The target is a type-4 uracil-DNA glycosylase from Chloroflexota: MHALEAEVRRCQRCRLARTRTHAVPGEGDYRAVVMFVGEGPGYEEDRQGRPFVGRSGQFLTETLARLGIRREEVYITNVVKCRPPENRDPQPDELEACADYLERQVALINPRIIVTLGRFSMRRWFPNGTITKIHGQVRNIGRGRVAMAMFHPAAALRNPRWREAFEKDMQKLPPLIERARKANAAARRGEALPAGVPHPGDPDYEPAGQAGHPAEMPTENDESASATSAQ

The starting design is a minibinder of 83 residues: GPWEELNRLARKLKKEFPKWKIDIEKGYLFMNRKNEPHVIVGHDGGLWLANLSPQEGQELKEPWERSFKTADSVFLFLKDFLN

Backbone model:
């Protein structure tokens, strides 16, 4: 993990390296059972080199704290590690150039729970998903992992109904964490996993329609190669 | 694609609504003005979504969210609704 984060801090793979102040690899526990994946660094994140430390990041941290989850217990990152100029959306070629880092982070940390924050990260594991329809849904994504799609906290702060949904969906996280910890403990002892718990030996899911055909905007930069490189 | 259309929509809305603060963040277009509803526009699942939220705890009588097939339909709706 330290070597990967250092590589990200020196990265020159795309034009975002020329406009960032700091690359933002991610932050948290390298053995976290929960990984949060947002879109990309904002102004404060770029200044500090840390993910989710601006207004929306404070909202995420406070929401976790209300559930008894310390920020240090999770791992927080984005699909792109460098701030796009003027907080524009990341371009397809920027997402493509950066995608390998996320796949390597997932492989090395090996979280049981991936929480996507916003549409760009959602499409990695929910390629045909609509955030307003699927937020809060938990899906088996193979290799002993589940993913839950959530509104981006920046958008949730600007819409009272989406803020309410964000807070309600986050309430699903404590029981998922407890189940994930028990599953990890059972696996370390060579014991059978509880019924319905995703198994690490389950095959990776293949993102539908992405391997040979561009889907929506994120799929131009969503690497079947990133999923392959994580294998 | 949707990003280019969202930026084009923002340019049209800025011209139509010069007194509103209009910006894009995290793939959503936001429109704000004192004593007006907060407006959010996004593209999700092949549809354009317009969401209107009250300021200062006031509740709108309009739907919280409306879907449209095109960004131009969103523009026409907002032009008629907010003018």
């Amino acid at each position: 993990m330290h070597a990967l984060e250092a590589e990200v801090r020196r990265c020159q793979r795309c034009r975002l390296a020329r406009t960032r102040t700091h690359a933002v690899p991610g932050e948290g526990d390298y053995r976290a059972v929960v990984m949060f994946v947002g879109e990309g660094p904002g102004y404060e994140e770029d200044r500090q080199g840390r993910p989710f430390v601006g207004r929306s990041g404070q909202f995420l941290t406070e929401t976790l704290a209300r559930l008894g989850i310390r920020r240090e217990e999770v791992y927080i990152t984005n699909v792109v590690k460098c701030r796009p100029p003027e907080n524009r959306d990341p371009q397809p070629d920027e997402l493509e150039a950066c995608a390998d880092y996320l796949e390597r982070q997932v492989a090395l940390i090996n979280p049981r729970i991936i929480v996507t924050l916003g549409r760009f990260s959602m499409r990695r594991w929910f390629p045909n998903g609509t955030i307003t329809k699927i937020h809060g849904q938990v899906r088996n994504i193979g290799r002993g992992r589940v993913a839950m799609a959530m509104f981006h906290p920046a958008a949730a702060l600007r819409n009272p109904r989406w803020r309410e949904a964000f807070e309600k969906d986050m309430q699903k996280l404590p029981p998922l964490i407890e189940r994930a910890r028990k599953a990890n403990a059972a696996a370390r002892r060579g014991e059978a996993l509880p019924a319905g718990v995703p198994h690490p030996g389950d095959p990776d899911y293949e993102p539908a329609g992405q391997a040979g055909h561009p889907a929506e905007m994120p799929t131009e930069n969503d690497e079947s190669a990133s999923a392959t490189s994580a294998q | 694609g949707p990003w280019e259309e969202l930026n084009r929509l923002a340019r049209k809305l800025k011209k139509e609504f010069p007194k509103w603060k209009i910006d894009i963040e995290k793939g959503y277009l936001f429109m704000n003005r004192k004593n007006e509803p907060h407006v959010i526009v996004g593209h999700d699942g092949g549809l354009w979504l317009a969401n209107l939220s009250p300021q200062e705890g006031q509740e709108l009588k309009e739907p919280w969210e409306r879907s449209f097939k095109t960004a131009d339909s969103v523009f026409l709706f907002l032009k008629d609704f907010l003018n």

The site spans several helices and loops of the target. Its helices present Arg119, Phe120 and Arg123 in one stretch, Ile131 and Thr132 in another, and Ala155, Arg158, Pro160, Arg161 and Trp162 further along. Its loops contribute Gly40, His152, Asn159 and the polar run from Glu86 to Asp89. Every structure here, like every rise, fall or tie in rank, is a computed estimate rather than a measurement. Each candidate is made from, and compared with, the working design, meaning the best one so far.

The first candidate carries K26N, in a binder loop, and ranks lower than the start. A long, positive side chain becomes a short, neutral one. Neither version can be placed reliably on the target, so contacts cannot explain the difference.

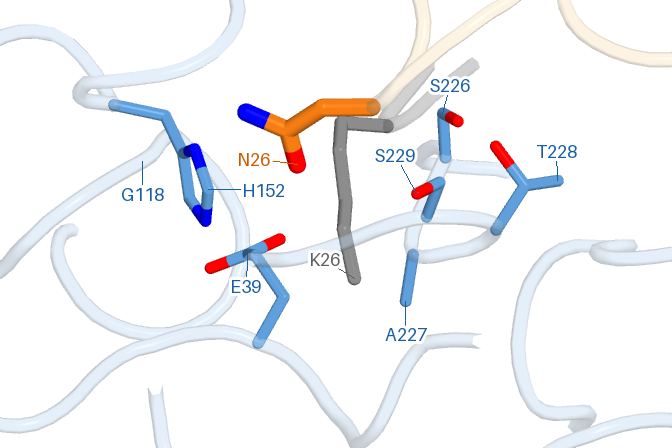
K26N is shown near target Glu39, Gly118 and His152, with the old side chain gray, the new one orange and target residues blue. Throughout, dashed lines are the polar contacts of just the one model drawn; the description keeps to bonds found in a majority of the models.

With G42W, in the third strand, the binder ranks far higher. It now has a well-defined position, with Trp42 lying against target Arg119, Thr132 and Trp162. Glycine has no side chain to offer, whereas the broad indole ring probably fills the space among these residues and anchors the strand. This becomes the working design.

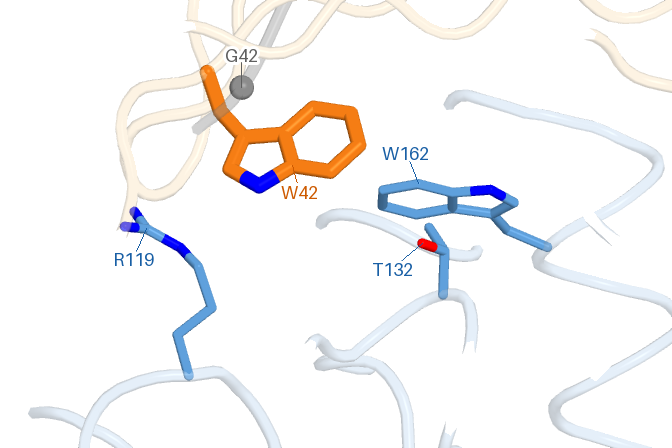
G42W is shown with target Arg119, Thr132 and Trp162.

W3N, in the first helix, ranks lower. Binder Trp3 rests against target Arg88, but the small asparagine only grazes that residue and neighboring Asp89. The binder shifts, and its Tyr28 loses contact with target Arg119. An arginine's flat guanidinium group pairs well with an aromatic face, which asparagine lacks.

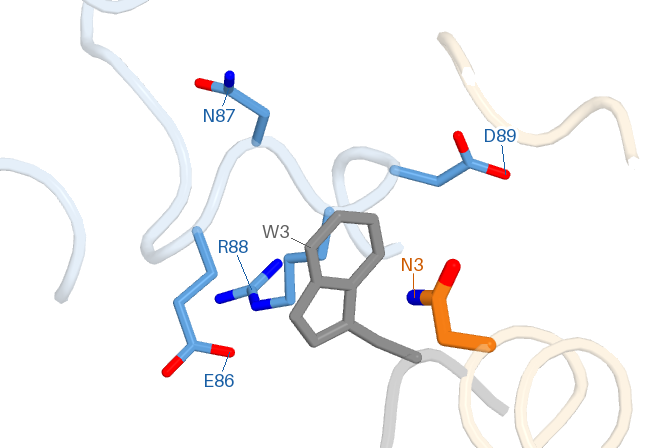
W3N appears beside the target loop from Glu86 to Asp89.

The change D23E, in the first strand, leaves the rank about the same. Either acid forms a salt bridge with target Arg158, although the binder settles differently. The pairing seems to tolerate an extra methylene group without profiting from it, and Asp23 stays.

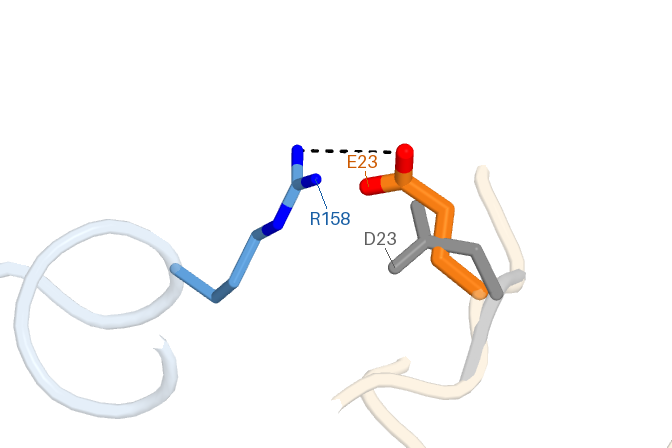
D23E is shown with target Arg158, the old binder laid onto the new pose.

W3Y also ranks about level with the working design. Tyrosine lies against target Arg88 as tryptophan does, while the binder moves and its Tyr28 again parts from target Arg119. Since W3N shares that loss, the missing ring is the likelier reason for its lower rank. Trp3 is retained.

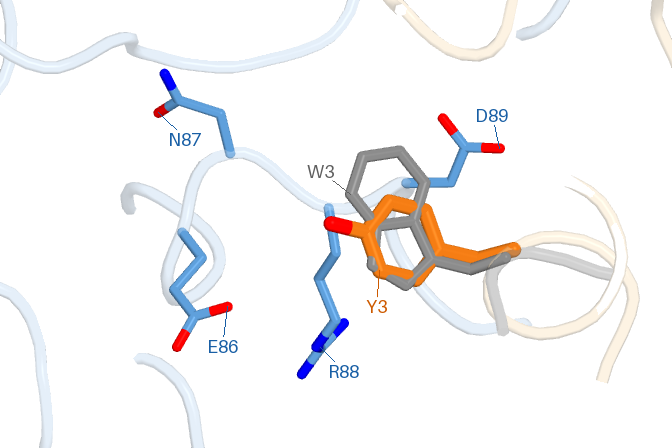
W3Y is drawn with target Glu86, Asn87, Arg88 and Asp89.

The loop change G27R ranks far lower. Binder Gly27 only skims target Asp89 and Arg119, whereas arginine reaches Asp89 and forms a salt bridge. But the binder is displaced: its Trp3 leaves target Arg88, its Trp42 leaves target Trp162, and its Lys26 loses a hydrogen bond to the backbone of target Gly40. Binder Lys21 also ends up near the like charge of target Arg158. An attractive local pair can come at the expense of the wider fit.

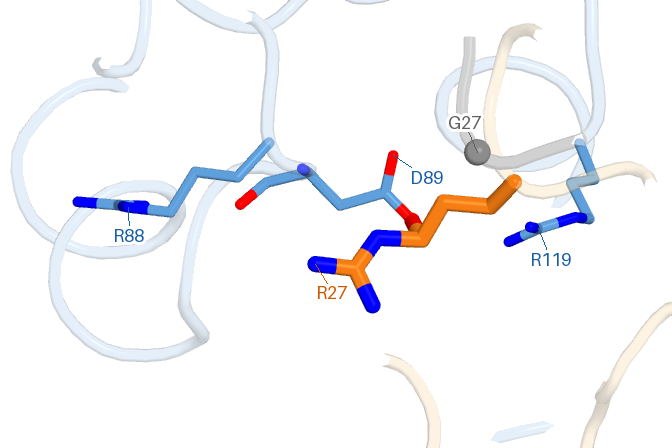
G27R is shown among target Arg88, Asp89 and Arg119.

The next candidate combines H38F, D44N and E65D, and ranks far lower. In the working design, His38 touches target Pro160, Asp44 forms a salt bridge with target Arg123, and Glu65 hydrogen-bonds to target Thr132. With these strand positions changed, no dependable placement remains. The lost charge, the shorter acid or the less polar ring could each contribute, and their effects cannot be separated.

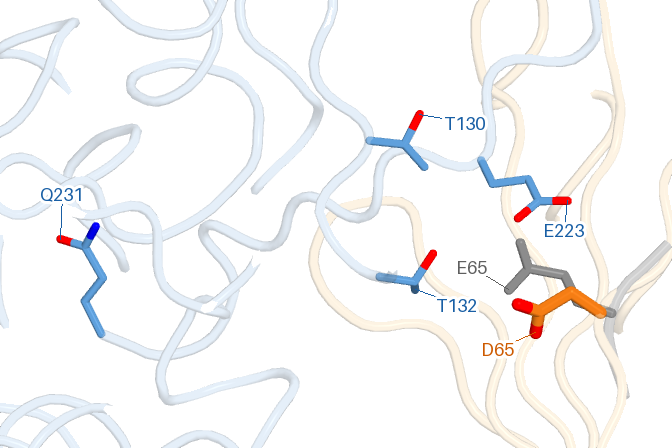
E65D, one of the combined changes, is shown with target Thr130 and Thr132.

G27E puts the binder far lower in rank. Unlike glycine, the glutamate presses against target Arg119 and Phe120 and forms a salt bridge with the arginine, but it also approaches the target's acidic Glu39 and Asp89. The binder shifts, and its Glu25 no longer rests on target Arg158. Both charges fare badly at position 27, which suggests that the loop needs glycine's small size or backbone freedom.

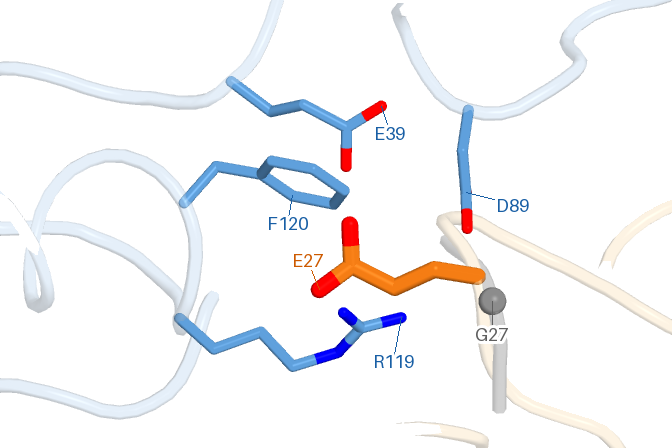
G27E is drawn with target Glu39, Asp89, Arg119 and Phe120.

Together, H38F, D44M and W64I rank lower. Binder Phe38 keeps the contact with target Pro160, and Met44 trades the salt bridge to target Arg123 for close contact with target Arg119, Phe120 and Arg123. Binder position 64, in the fifth strand, has no consistent partner before or after. As the binder moves, its Glu25 slips off target Arg158 and its Ser53 off target Arg161. No single change can be blamed.

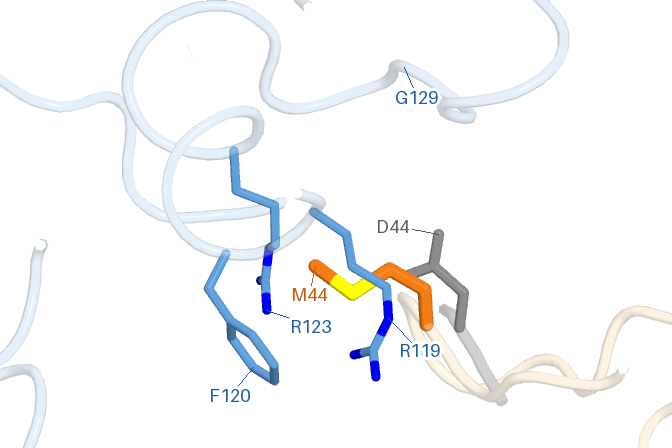
D44M is shown with target Arg119, Phe120 and Arg123.

On its own, H38V ranks higher. This third-strand position gives up histidine's contact with target Pro160, and valine merely brushes target Arg158. The binder resettles so that its Trp3 meets target Asp89, its Leu49 meets target Thr130 and its Ser53 hydrogen-bonds to target Asn159, while some contacts with target Ala155, Arg158 and Arg161 lapse. The benefit may be indirect, with a compact, strand-favoring residue allowing a better overall seat. Val38 joins the working design.

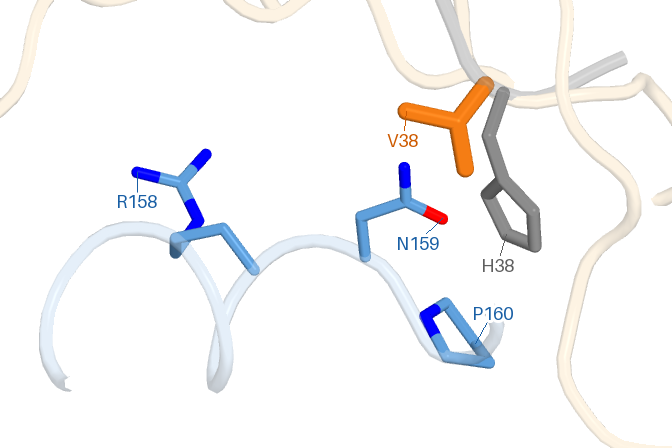
H38V appears beside target Arg158, Asn159 and Pro160.

R66W, in the fifth strand, ranks far lower. Binder Arg66 has no lasting contact with the target, and tryptophan only grazes Ala225 and Ala227 near the target's C-terminus. Elsewhere the binder even gains contacts, with target Ala155 and Arg161, so the interface does not explain this fall.

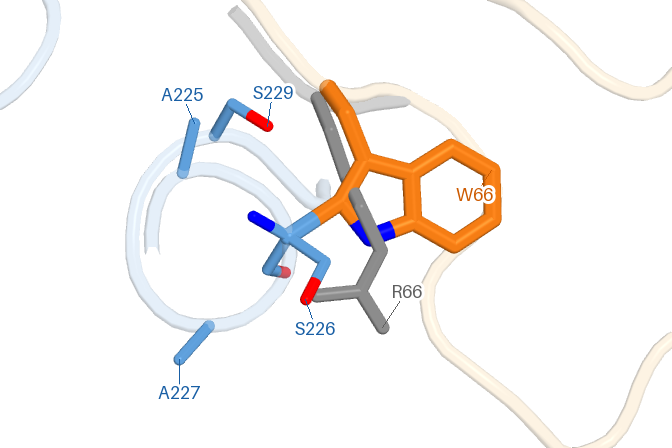
R66W is shown with target Ala225, Ser226, Ala227 and Ser229.

The candidate with W42Q comes out far lower in rank. Where the binder's tryptophan sits firmly against target Thr132 and Trp162, glutamine makes only glancing contacts. Binder Lys26 and Tyr28 also lose their holds on target Arg119, and binder Leu49 leaves target Thr130. Taken with the glycine of the starting design, this suggests that a large ring at position 42 supports the interface around it.

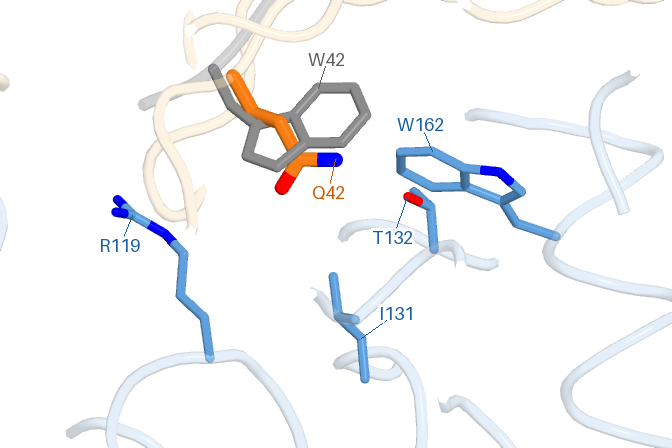
W42Q is drawn with target Arg119, Ile131, Thr132 and Trp162.

Combining N7K, D44M and W64I gives a candidate that ranks higher. In the first helix, Asn7 has no stable partner, but Lys7 forms a salt bridge with target Glu86, to which binder Trp3 now hydrogen-bonds. Met44 gives up aspartate's salt bridge and lies along target Arg119, Phe120 and Arg123, while position 64 still makes no regular contact. In the shifted complex, binder Tyr28 gains a hydrogen bond to target Arg119, though contacts with target Asp89 and Thr130 are lost.

D44M and W64I also belong to the lower-ranked candidate with H38F, so the difference may lie in Lys7, in Val38 or in how the changes combine. All three changes are carried forward.

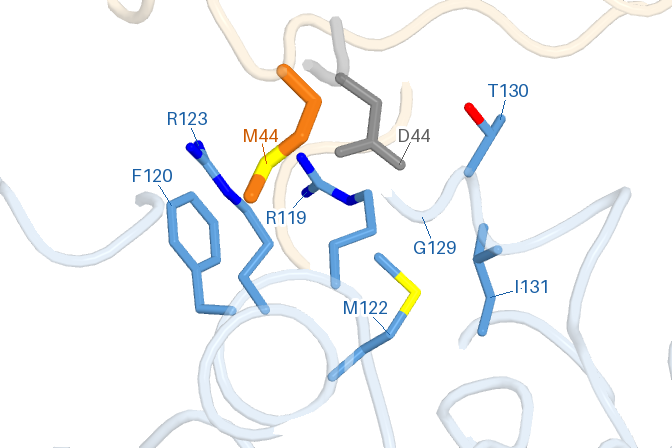
D44M is shown here with target residues including Arg119, Phe120, Met122 and Arg123.

K61W, in a binder loop, ranks far lower. Lys61 makes a backbone hydrogen bond with target Arg161, whereas tryptophan finds no lasting contact. Binder Pro54 loses its own backbone bond to that arginine, and Ser53 its bond to target Asn159, although binder Glu56 now touches target Pro160. A side chain can upset backbone bonds by reshaping a loop, which may be happening here.

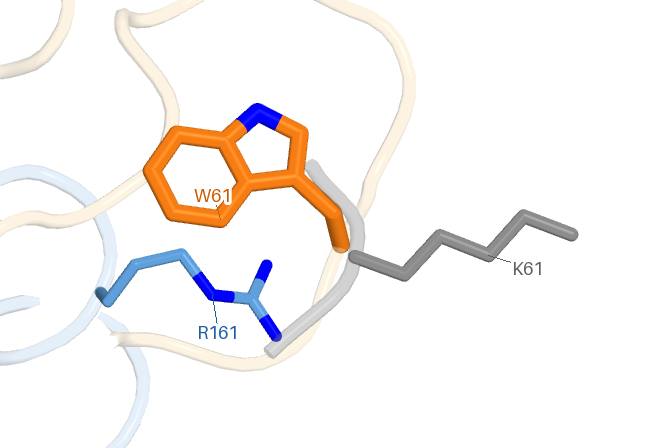
K61W is shown with target Arg161.

With K61Y the rank is lower as well. Tyrosine stays just within reach of target Arg161 but lacks lysine's backbone hydrogen bond. Both aromatic residues seem to suit this loop poorly, the larger one disturbing more of its surroundings.

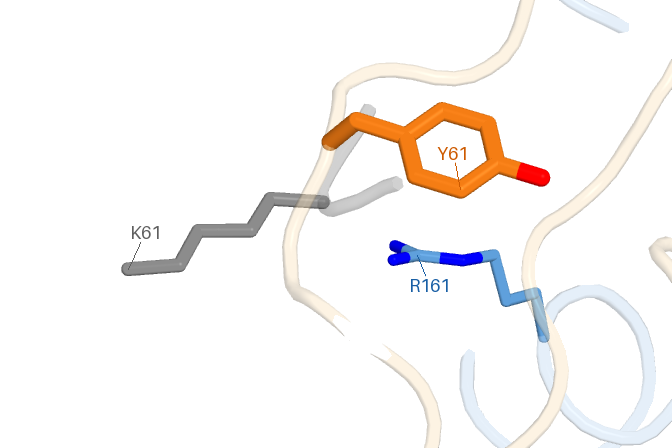
K61Y appears beside target Arg161.

F30D, in the second strand, ranks far lower. Binder Phe30 covers target Ala155 and Arg158, and with aspartate the binder can no longer be placed with confidence. An acid might look like a natural partner for arginine, but this patch probably needs nonpolar cover for the alanine's methyl group and the arginine's hydrocarbon stem.

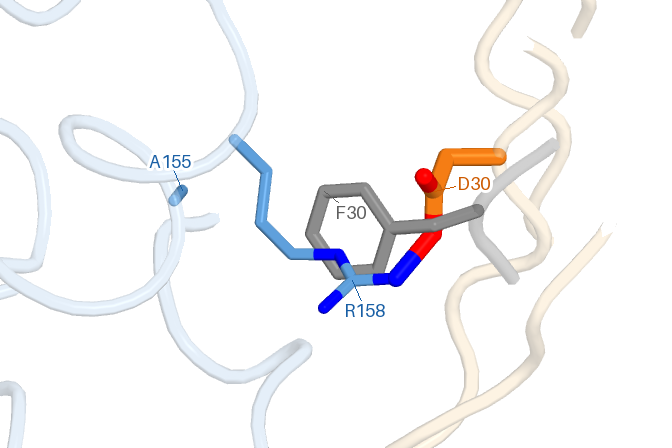
F30D is drawn with target Ala155 and Arg158.

The best design overall carries N7K, H38V, G42W, D44M and W64I, ranks far higher than the start and has a confidently predicted interface. Its sequence is: GPWEELKRLARKLKKEFPKWKIDIEKGYLFMNRKNEPVVIVWHMGGLWLANLSPQEGQELKEPIERSFKTADSVFLFLKDFLN

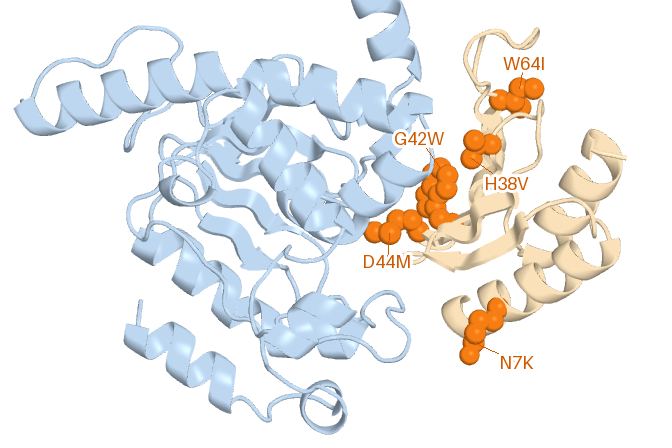
The whole final complex is shown with the target pale blue, the binder pale orange and the side chains that differ from the start as orange spheres.

Against this arginine-rich target, the predictions favor well-placed aromatic surface. The clearest cases are binder Trp42 against target Arg119, Thr132 and Trp162, and binder Phe30 against target Ala155 and Arg158. Tryptophan or tyrosine serves at position 3, beside target Arg88. Binder Tyr28 adds a further ring at target Arg119, though it is never varied.

Around these rings, the favored design pairs an acid at position 23 and Glu25 with target Arg158, and hydrogen-bonds Glu65 to target Thr132. It has a compact valine at 38. Its Lys7, facing target Glu86, and its Met44, beside target Phe120, are supported only as part of a combination. In the binder's loops, the predictions favor keeping Lys26, Gly27 and Lys61. They disfavor small polar replacements for the rings at 3, 30 and 42, long charged side chains at 27, aromatics at 61 and tryptophan at 66, and they do not reward a new salt bridge that comes at the cost of the surrounding fit.